A glutamate in a proline-flanked loop is the most distinctive residue of this site on our target, a bacterial MIP18 family-like domain-containing protein. The binder is a nanobody, and numbering runs sequentially along each chain. All structures and binding outcomes here are computational estimates, with no measurement behind them.

Target sequence: MFGFKKKQDSELLKEAIINALRGVYDPEIPVNIYDLGLIYDVSIDDNAHVLIQMTLTTPGCPVAQTFPGTVEQAVNQVEGVSDCTVELVWEPPWSQERMTEAARLELGIFY

Starting nanobody: EVQLVESGGGLVQAGGSLRLSCVASGIDFRELVNAWYRQPPGNERDWVATIGPKYTRYADSVKGRFTVSRDNAKNTLYLQMNSLEPEDTATYYCWDLLAQIWGQGTLVTVSS

Here is the predicted structure of the unmutated complex.
Amino acid sequence: MFGFKKKQDSELLKEAIINALRGVYDPEIPVNIYDLGLIYDVSIDDNAHVLIQMTLTTPGCPVAQTFPGTVEQAVNQVEGVSDCTVELVWEPPWSQERMTEAARLELGIFY
Amino acid sequence: EVQLVESGGGLVQAGGSLRLSCVASGIDFRELVNAWYRQPPGNERDWVATIGPKYTRYADSVKGRFTVSRDNAKNTLYLQMNSLEPEDTATYYCWDLLAQIWGQGTLVTVSS
Repeated sequence: MFGFKKKQDSELLKEAIINALRGVYDPEIPVNIYDLGLIYDVSIDDNAHVLIQMTLTTPGCPVAQTFPGTVEQAVNQVEGVSDCTVELVWEPPWSQERMTEAARLELGIFY
Repeated sequence: EVQLVESGGGLVQAGGSLRLSCVASGIDFRELVNAWYRQPPGNERDWVATIGPKYTRYADSVKGRFTVSRDNAKNTLYLQMNSLEPEDTATYYCWDLLAQIWGQGTLVTVSS
């Protein structure tokens, strides 16, 4: 019974985090990072600690040094989040198949 | 096979202008997202400009001086660089987002 309610609250929190991520834009490409397909995983533990695994579209770019902090700040503002850690991952490499249809329309890409 | 080949680099005095080209083969530039990056000697590669079908964006350090453009008939990306400064000295690279591929670079040296 309590596990059922806790799972529903966790899913609502994850939805709020994803909505926050849709408000964060790539500094080089005018598309939010969620629709661009940069978010590989969003994990929330029992104490509302959030781990985000994400990548970047251009490996070796110096934005990698500061952009994780920008994402952490956006997620930390979500009500119910205790803290957020962003981990950059490079496997699998980002590819265009990860973009949502909304991102493709925003960029004018068809295929 | 997709290839990007940059050209147009050289030595230019401060205040001068230079136009770089990037010719693509194996892909159609018309519906691509492309970028220019630069790597100053002994430093990391920095983003310069991005062009897509419907937009352009520029790094703050080059806004108002550099213009990215594309000629789809020639399958060629351009970077027009005006009011060049010694800090613009770098190897300039063409990048294609969708193919995830770099060109080999073209060296620009700006002397004072």

That glutamate, target Glu28, meets framework Tyr37 and Trp47 of the nanobody. Among the binding loops, CDR1 reaches target Ile109, CDR2 spans target Pro30 and Leu107, and CDR3 covers target Thr58 and Trp94. Each nanobody mutant is compared with the reference, the best design so far, initially the starting sequence.

The first mutant combines p.Trp95Thr, p.Leu97Phe and p.Leu98Thr in CDR3, and ranks far lower. In the reference, Trp95 hydrogen-bonds to target Thr58, Leu97 nestles among target Ile29, Thr57 and Trp94, and Leu98 lies against target Gln96 and Ile109. The mutant cannot be placed reliably, perhaps because threonines offer too little nonpolar surface or phenylalanine crowds its neighbors.

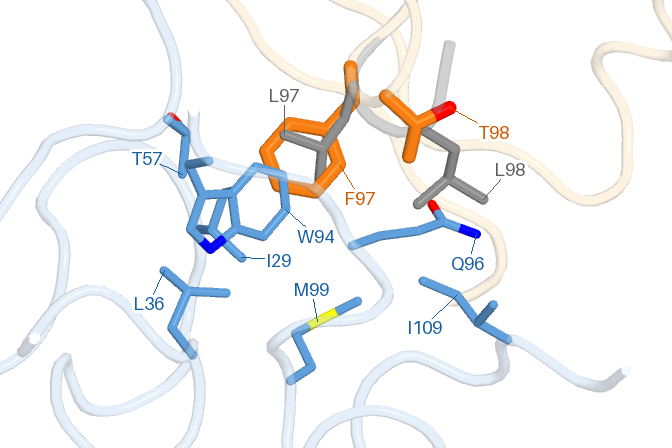
Mutations p.Leu97Phe and p.Leu98Thr near target Ile29, Trp94 and Ile109, with old side chains gray, new ones orange and target residues blue. In every panel, a dashed line is a polar contact in that particular model; the discussion ignores those that don't recur across predictions.

With p.Glu31Arg, p.Tyr55Pro and p.Leu98Pro, predicted binding is greatly reduced. Glu31 in CDR1 only grazes target Phe110, whereas Tyr55 in CDR2 rests on target Pro30 and Leu107. No dependable complex emerges. Proline restricts the backbone, so distortion of CDR2 or CDR3 is plausible.

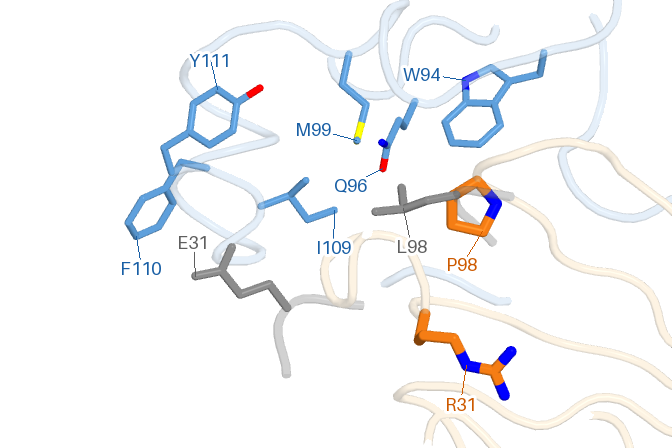
Mutations p.Leu98Pro and p.Glu31Arg near target Gln96, Ile109 and Phe110.

Combining p.Glu31Asn, p.Pro53Ser and p.Tyr55Lys gives a poorer predicted binder. None of the new residues holds a steady contact, so the packing of Pro53 on target Leu107 and Gly108 goes, along with that of Tyr55. Binder Arg57 also loses its hydrogen bond to the target Pro27 backbone, suggesting that CDR2 has loosened.

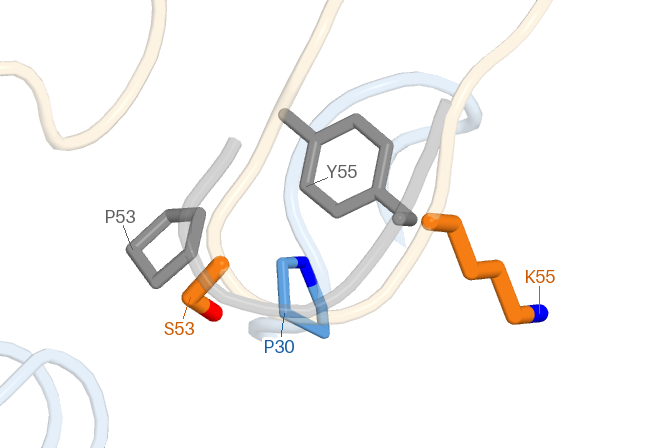
Mutations p.Pro53Ser and p.Tyr55Lys near target Pro30, with the old binder overlaid on the new pose.

Together, p.Thr50Asp, p.Leu97Gly and p.Leu98Asp are predicted to weaken binding severely. Thr50 in CDR2 normally hydrogen-bonds to the backbone of target Glu28, whose charge could repel an aspartate. Removing both leucines also strips hydrophobic surface from CDR3. Without a trustworthy model of this complex, both explanations remain conjecture.

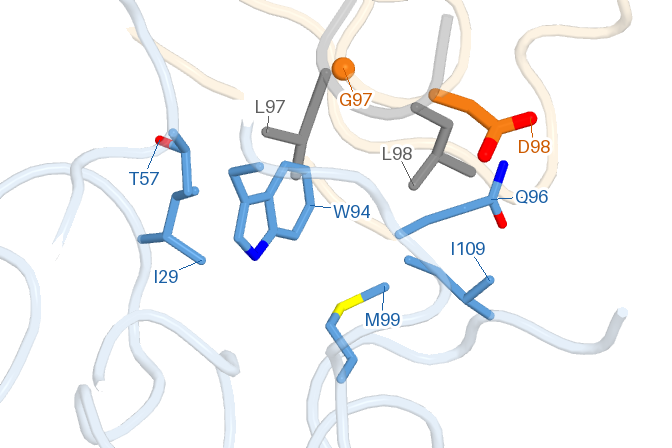
Mutations p.Leu97Gly and p.Leu98Asp, overlaid on the reference pose, near target Ile29, Trp94 and Ile109.

The mutant carrying p.Thr50Tyr, p.Lys54Phe and p.Gln100Ser ranks much lower, and its placement is uncertain. Lys54 in CDR2 merely brushes target Leu105, but Gln100 in CDR3 hydrogen-bonds to the target Thr57 backbone and leans on target Trp94. Serine may be too short for that job, and tyrosine too bulky beside target Glu28.

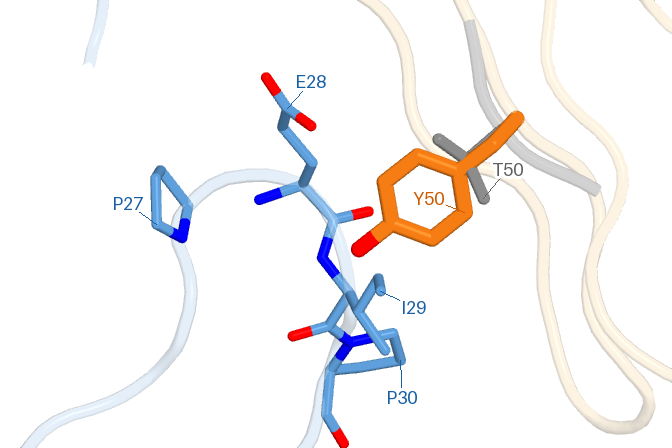
Mutation p.Thr50Tyr, overlaid on the reference pose, near target Glu28 and Ile29.

After p.Glu31Gly, p.Pro53Gly and p.Tyr55Leu, predicted binding is essentially unchanged, and the reference stays. Gly53 exchanges proline's packing for a backbone-to-backbone hydrogen bond with target Leu107. Leu55 keeps target Pro30 and meets target Glu106 instead of Leu107, while Gly31 remains peripheral. Gains and losses seem to cancel.

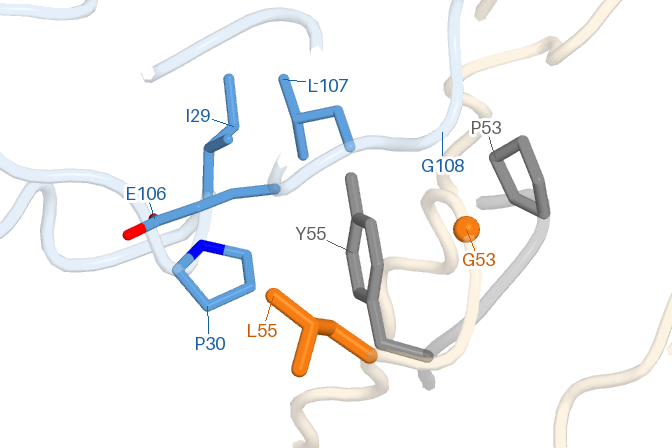
Mutations p.Tyr55Leu and p.Pro53Gly near target Pro30, Glu106 and Leu107.

The set p.Glu31Leu, p.Pro53Gly and p.Leu98His is expected to reduce affinity sharply, and yields no reliable arrangement. Since the previous mutant tolerates Gly53, suspicion falls on the other mutations. Polar histidine may be a poor substitute for leucine against target Ile109.

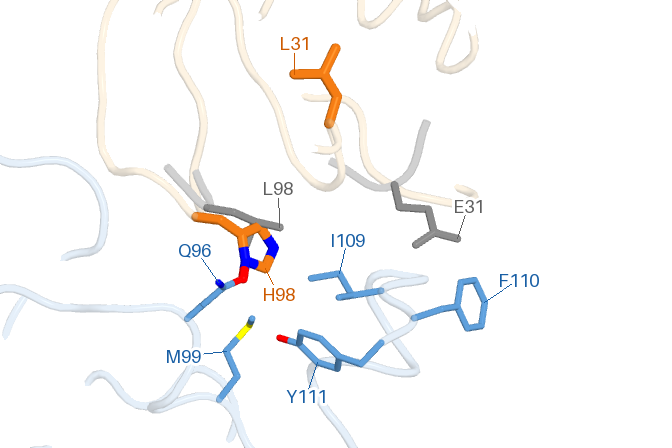
Mutations p.Leu98His and p.Glu31Leu near target Gln96, Ile109 and Phe110.

Combining p.Asn34Met, p.Gly52Ala and p.Arg57Leu gives a better predicted binder, which becomes the reference. In CDR2, Leu57 gives up arginine's hydrogen bonds to the backbone of target Asp26, Pro27 and Ile29, yet still lies against target Glu28 and Pro30. Leucine may cover this surface without the cost of burying a charge. Ala52 lightly touches target Leu107, Met34 in CDR1 has no steady target partner, and framework Glu44 gains target Pro62, although Pro53 loses target Leu107. No single mutation can take the credit.

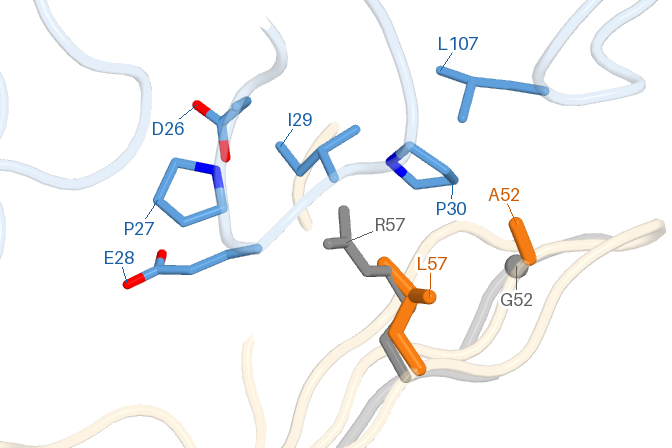
Mutations p.Arg57Leu and p.Gly52Ala near target Glu28, Pro30 and Leu107.

With p.Arg30Glu, p.Glu31Thr and p.Pro53Gly, the next mutant ranks far lower. Thr31 settles against target Ile109, and Gly53 trades contact with target Gly108 for the backbone bond to target Leu107. Position 30 in CDR1 has no lasting target contact before or after. These contacts do not explain the drop.

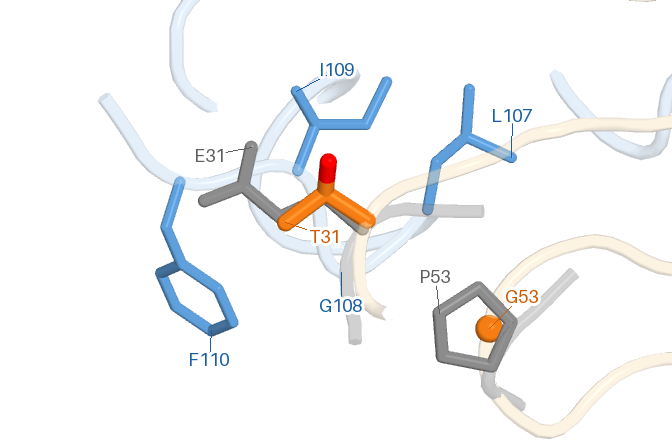
Mutations p.Glu31Thr and p.Pro53Gly near target Leu107, Gly108 and Ile109.

The pair p.Glu31Asn and p.Tyr55Lys is predicted to strengthen binding and is carried forward. Where glutamate only skims target Ile109 and Phe110, Asn31 rests on both and hydrogen-bonds to the latter's backbone. Lys55 keeps target Pro30 and replaces tyrosine's hydrogen bond to target Glu106 with a salt bridge, using both its hydrocarbon stem and its positive tip. Binder Lys54 also gains packing and a backbone bond with target Leu107. The same pair appears in the poorer third mutant, so either p.Pro53Ser or the earlier background presumably accounts for the difference.

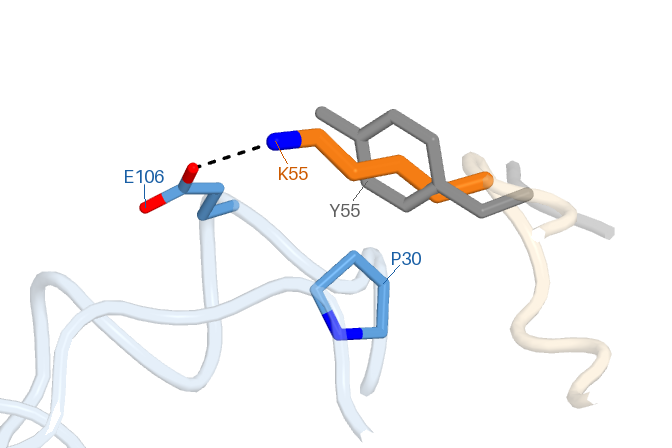
Mutation p.Tyr55Lys near target Pro30 and Glu106.

Introducing p.Asn31Gly and p.Leu57Arg leaves predicted binding about level, so the reference is retained. Gly31 loses the hold on target Phe110, and binder Gln100 slips off target Trp94. Arg57 regains hydrogen bonds to the backbone of target Asp26 and Pro27, which may compensate. Leucine is therefore not clearly superior to arginine here.

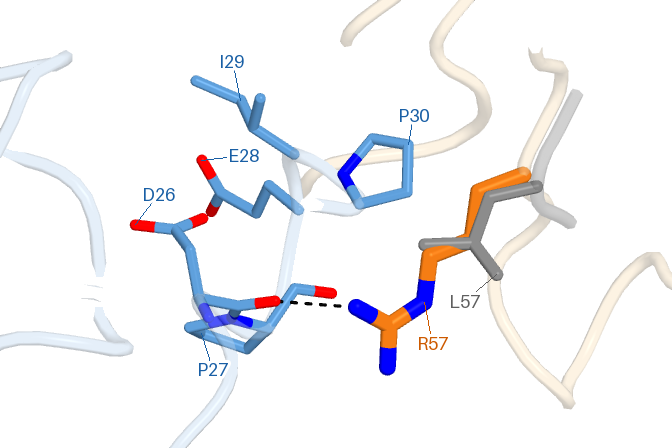
Mutation p.Leu57Arg near target Asp26, Pro27, Glu28 and Pro30.

A mutant with p.Val33Ala, p.Pro53Ser and p.Leu98Pro is a poorer predicted binder. Ala33 in CDR1 and Pro98 still reach target Ile109, but position 98 loses target Gln96. Ser53 takes over the backbone bond to target Leu107 from binder Lys54, and Asn31 loses its bond to target Phe110. The smaller side chains may cover this hydrophobic stretch less well.

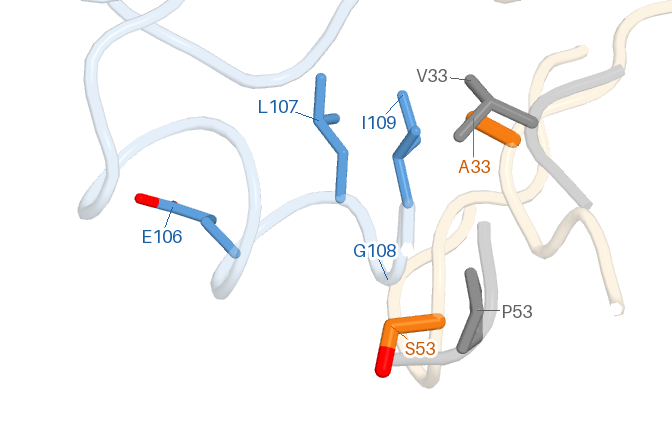
Mutations p.Pro53Ser and p.Val33Ala near target Leu107, Gly108 and Ile109.

After p.Pro53Asp, p.Leu57Lys and p.Leu97Ala, predicted binding is much reduced. Asp53 and Lys57 find hydrogen bonds to the backbone of target Leu107 and Asp26, respectively. Ala97, however, loses target Ile29 and Thr57 and scarcely reaches target Trp94, while neighboring Leu98 leaves target Ile109. Lost CDR3 packing is a likely cause.

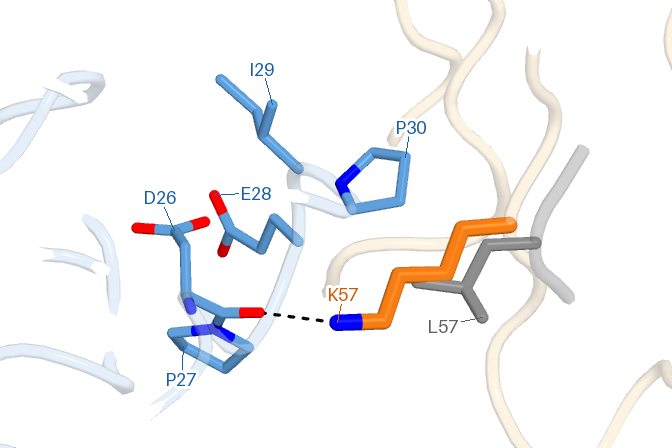
Mutation p.Leu57Lys near target Asp26, Glu28 and Pro30.

Together, p.Asn31Val, p.Thr50His and p.Lys54Gln are expected to reduce affinity greatly. The nanobody shifts on the target: Val31 has no steady partner, and Gln54 meets target Glu28 and Pro30 instead of Leu107 and Gly108. His50 hydrogen-bonds to target Glu28 and presses on target Thr58 and Cys61, while framework Tyr37 loses target Glu28 and Cys61. The histidine ring may be displacing that tyrosine, a reminder that new contacts can come at the expense of old ones.

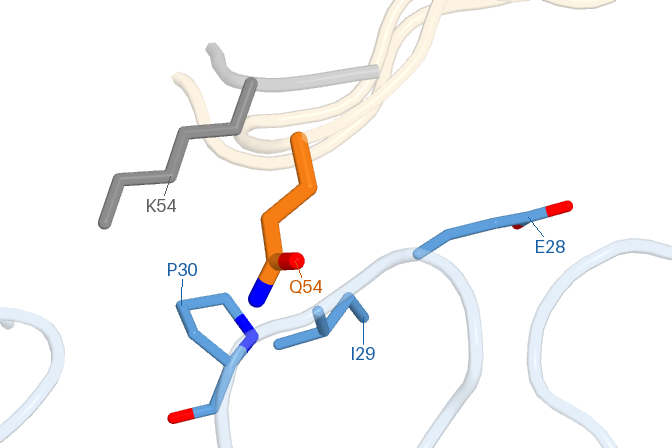
Mutation p.Lys54Gln near target Glu28 and Pro30, with the old binder overlaid on the new pose.

The mutant carrying p.Leu32Ser, p.Pro53Gly and p.Lys54Asp ranks higher and becomes the reference. Ser32 in CDR1 gives up a faint contact with target Ile109, and Asp54 lets go of target Leu107 and Gly108. Gly53 sheds proline's packing and now makes the backbone bond to target Leu107. Elsewhere, Val33 gains target Leu107, Lys55 bonds to the target Glu106 backbone, and Leu57 reaches target Ile29. CDR2 may be settling more snugly, but Gly53 also occurs in level and much poorer mutants, so any benefit seems to depend on its neighbors.

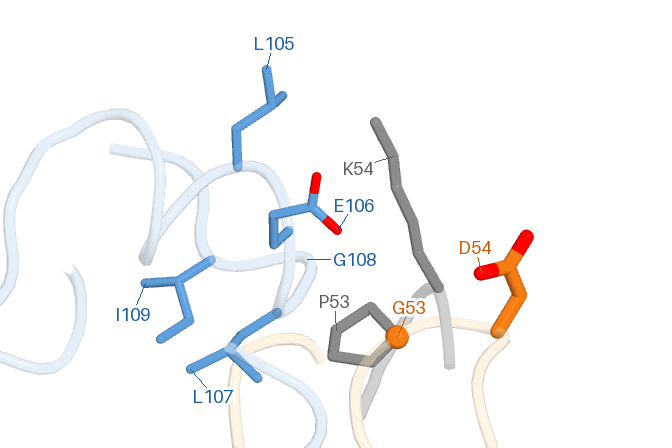
Mutations p.Pro53Gly and p.Lys54Asp near target Glu106, Leu107 and Gly108.

The pair p.Asn31Trp and p.Thr50His is predicted to weaken binding severely, and no convincing complex forms in the model. Both mutations put rings in place of small polar side chains that hydrogen-bond to the target backbone, at Phe110 and Glu28 respectively. Crowding at either spot could be responsible.

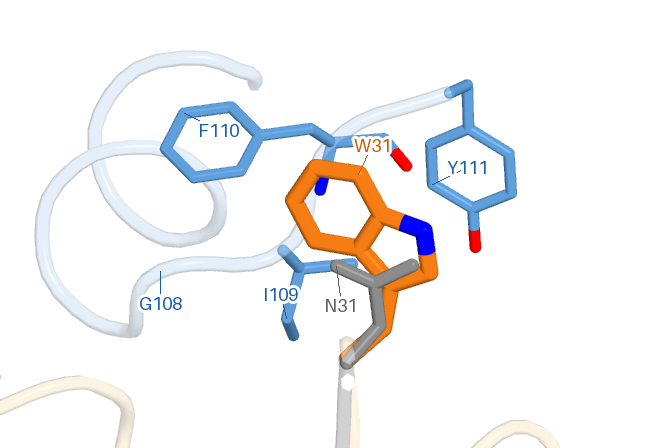
Mutation p.Asn31Trp, overlaid on the reference pose, near target Ile109 and Phe110.

The best design overall carries p.Glu31Asn, p.Leu32Ser, p.Asn34Met, p.Gly52Ala, p.Pro53Gly, p.Lys54Asp, p.Tyr55Lys and p.Arg57Leu. It ranks far higher than the start, and its interface is predicted with confidence.

Final nanobody: EVQLVESGGGLVQAGGSLRLSCVASGIDFRNSVMAWYRQPPGNERDWVATIAGDKTLYADSVKGRFTVSRDNAKNTLYLQMNSLEPEDTATYYCWDLLAQIWGQGTLVTVSS

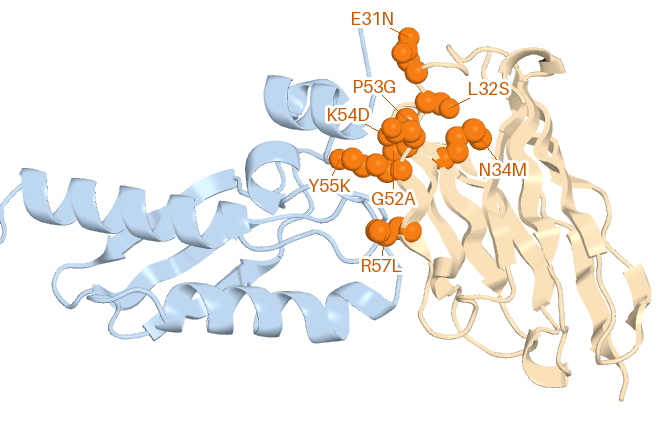
The whole final complex, with the target pale blue, the binder pale orange and side chains that differ from the start as orange spheres.

The predictions favor keeping the nanobody's central contacts: Tyr37, Trp47 and a small, hydrogen-bonding Thr50 around target Glu28, and aromatic Trp95 and Trp102 over target Thr58. In CDR3 they favor hydrophobic Leu97 against target Ile29 and Trp94, Leu98 against target Gln96 and Ile109, and polar Gln100 reaching the target Thr57 backbone.

Around this center, they favor Asn31 bonding to the target Phe110 backbone, nonpolar Val33 and Ala52 on target Leu107, and a CDR2 backbone that can pair with that same residue. Positive Lys55 suits target Glu106 in this background, and Leu57 covers target Ile29 and Pro30, though arginine remains a plausible alternative.

The changes to avoid are bulky or acidic residues at binder position 50 and replacement of Leu97 or Leu98. Every mutant with such a change ranks lower, although each carries other mutations too.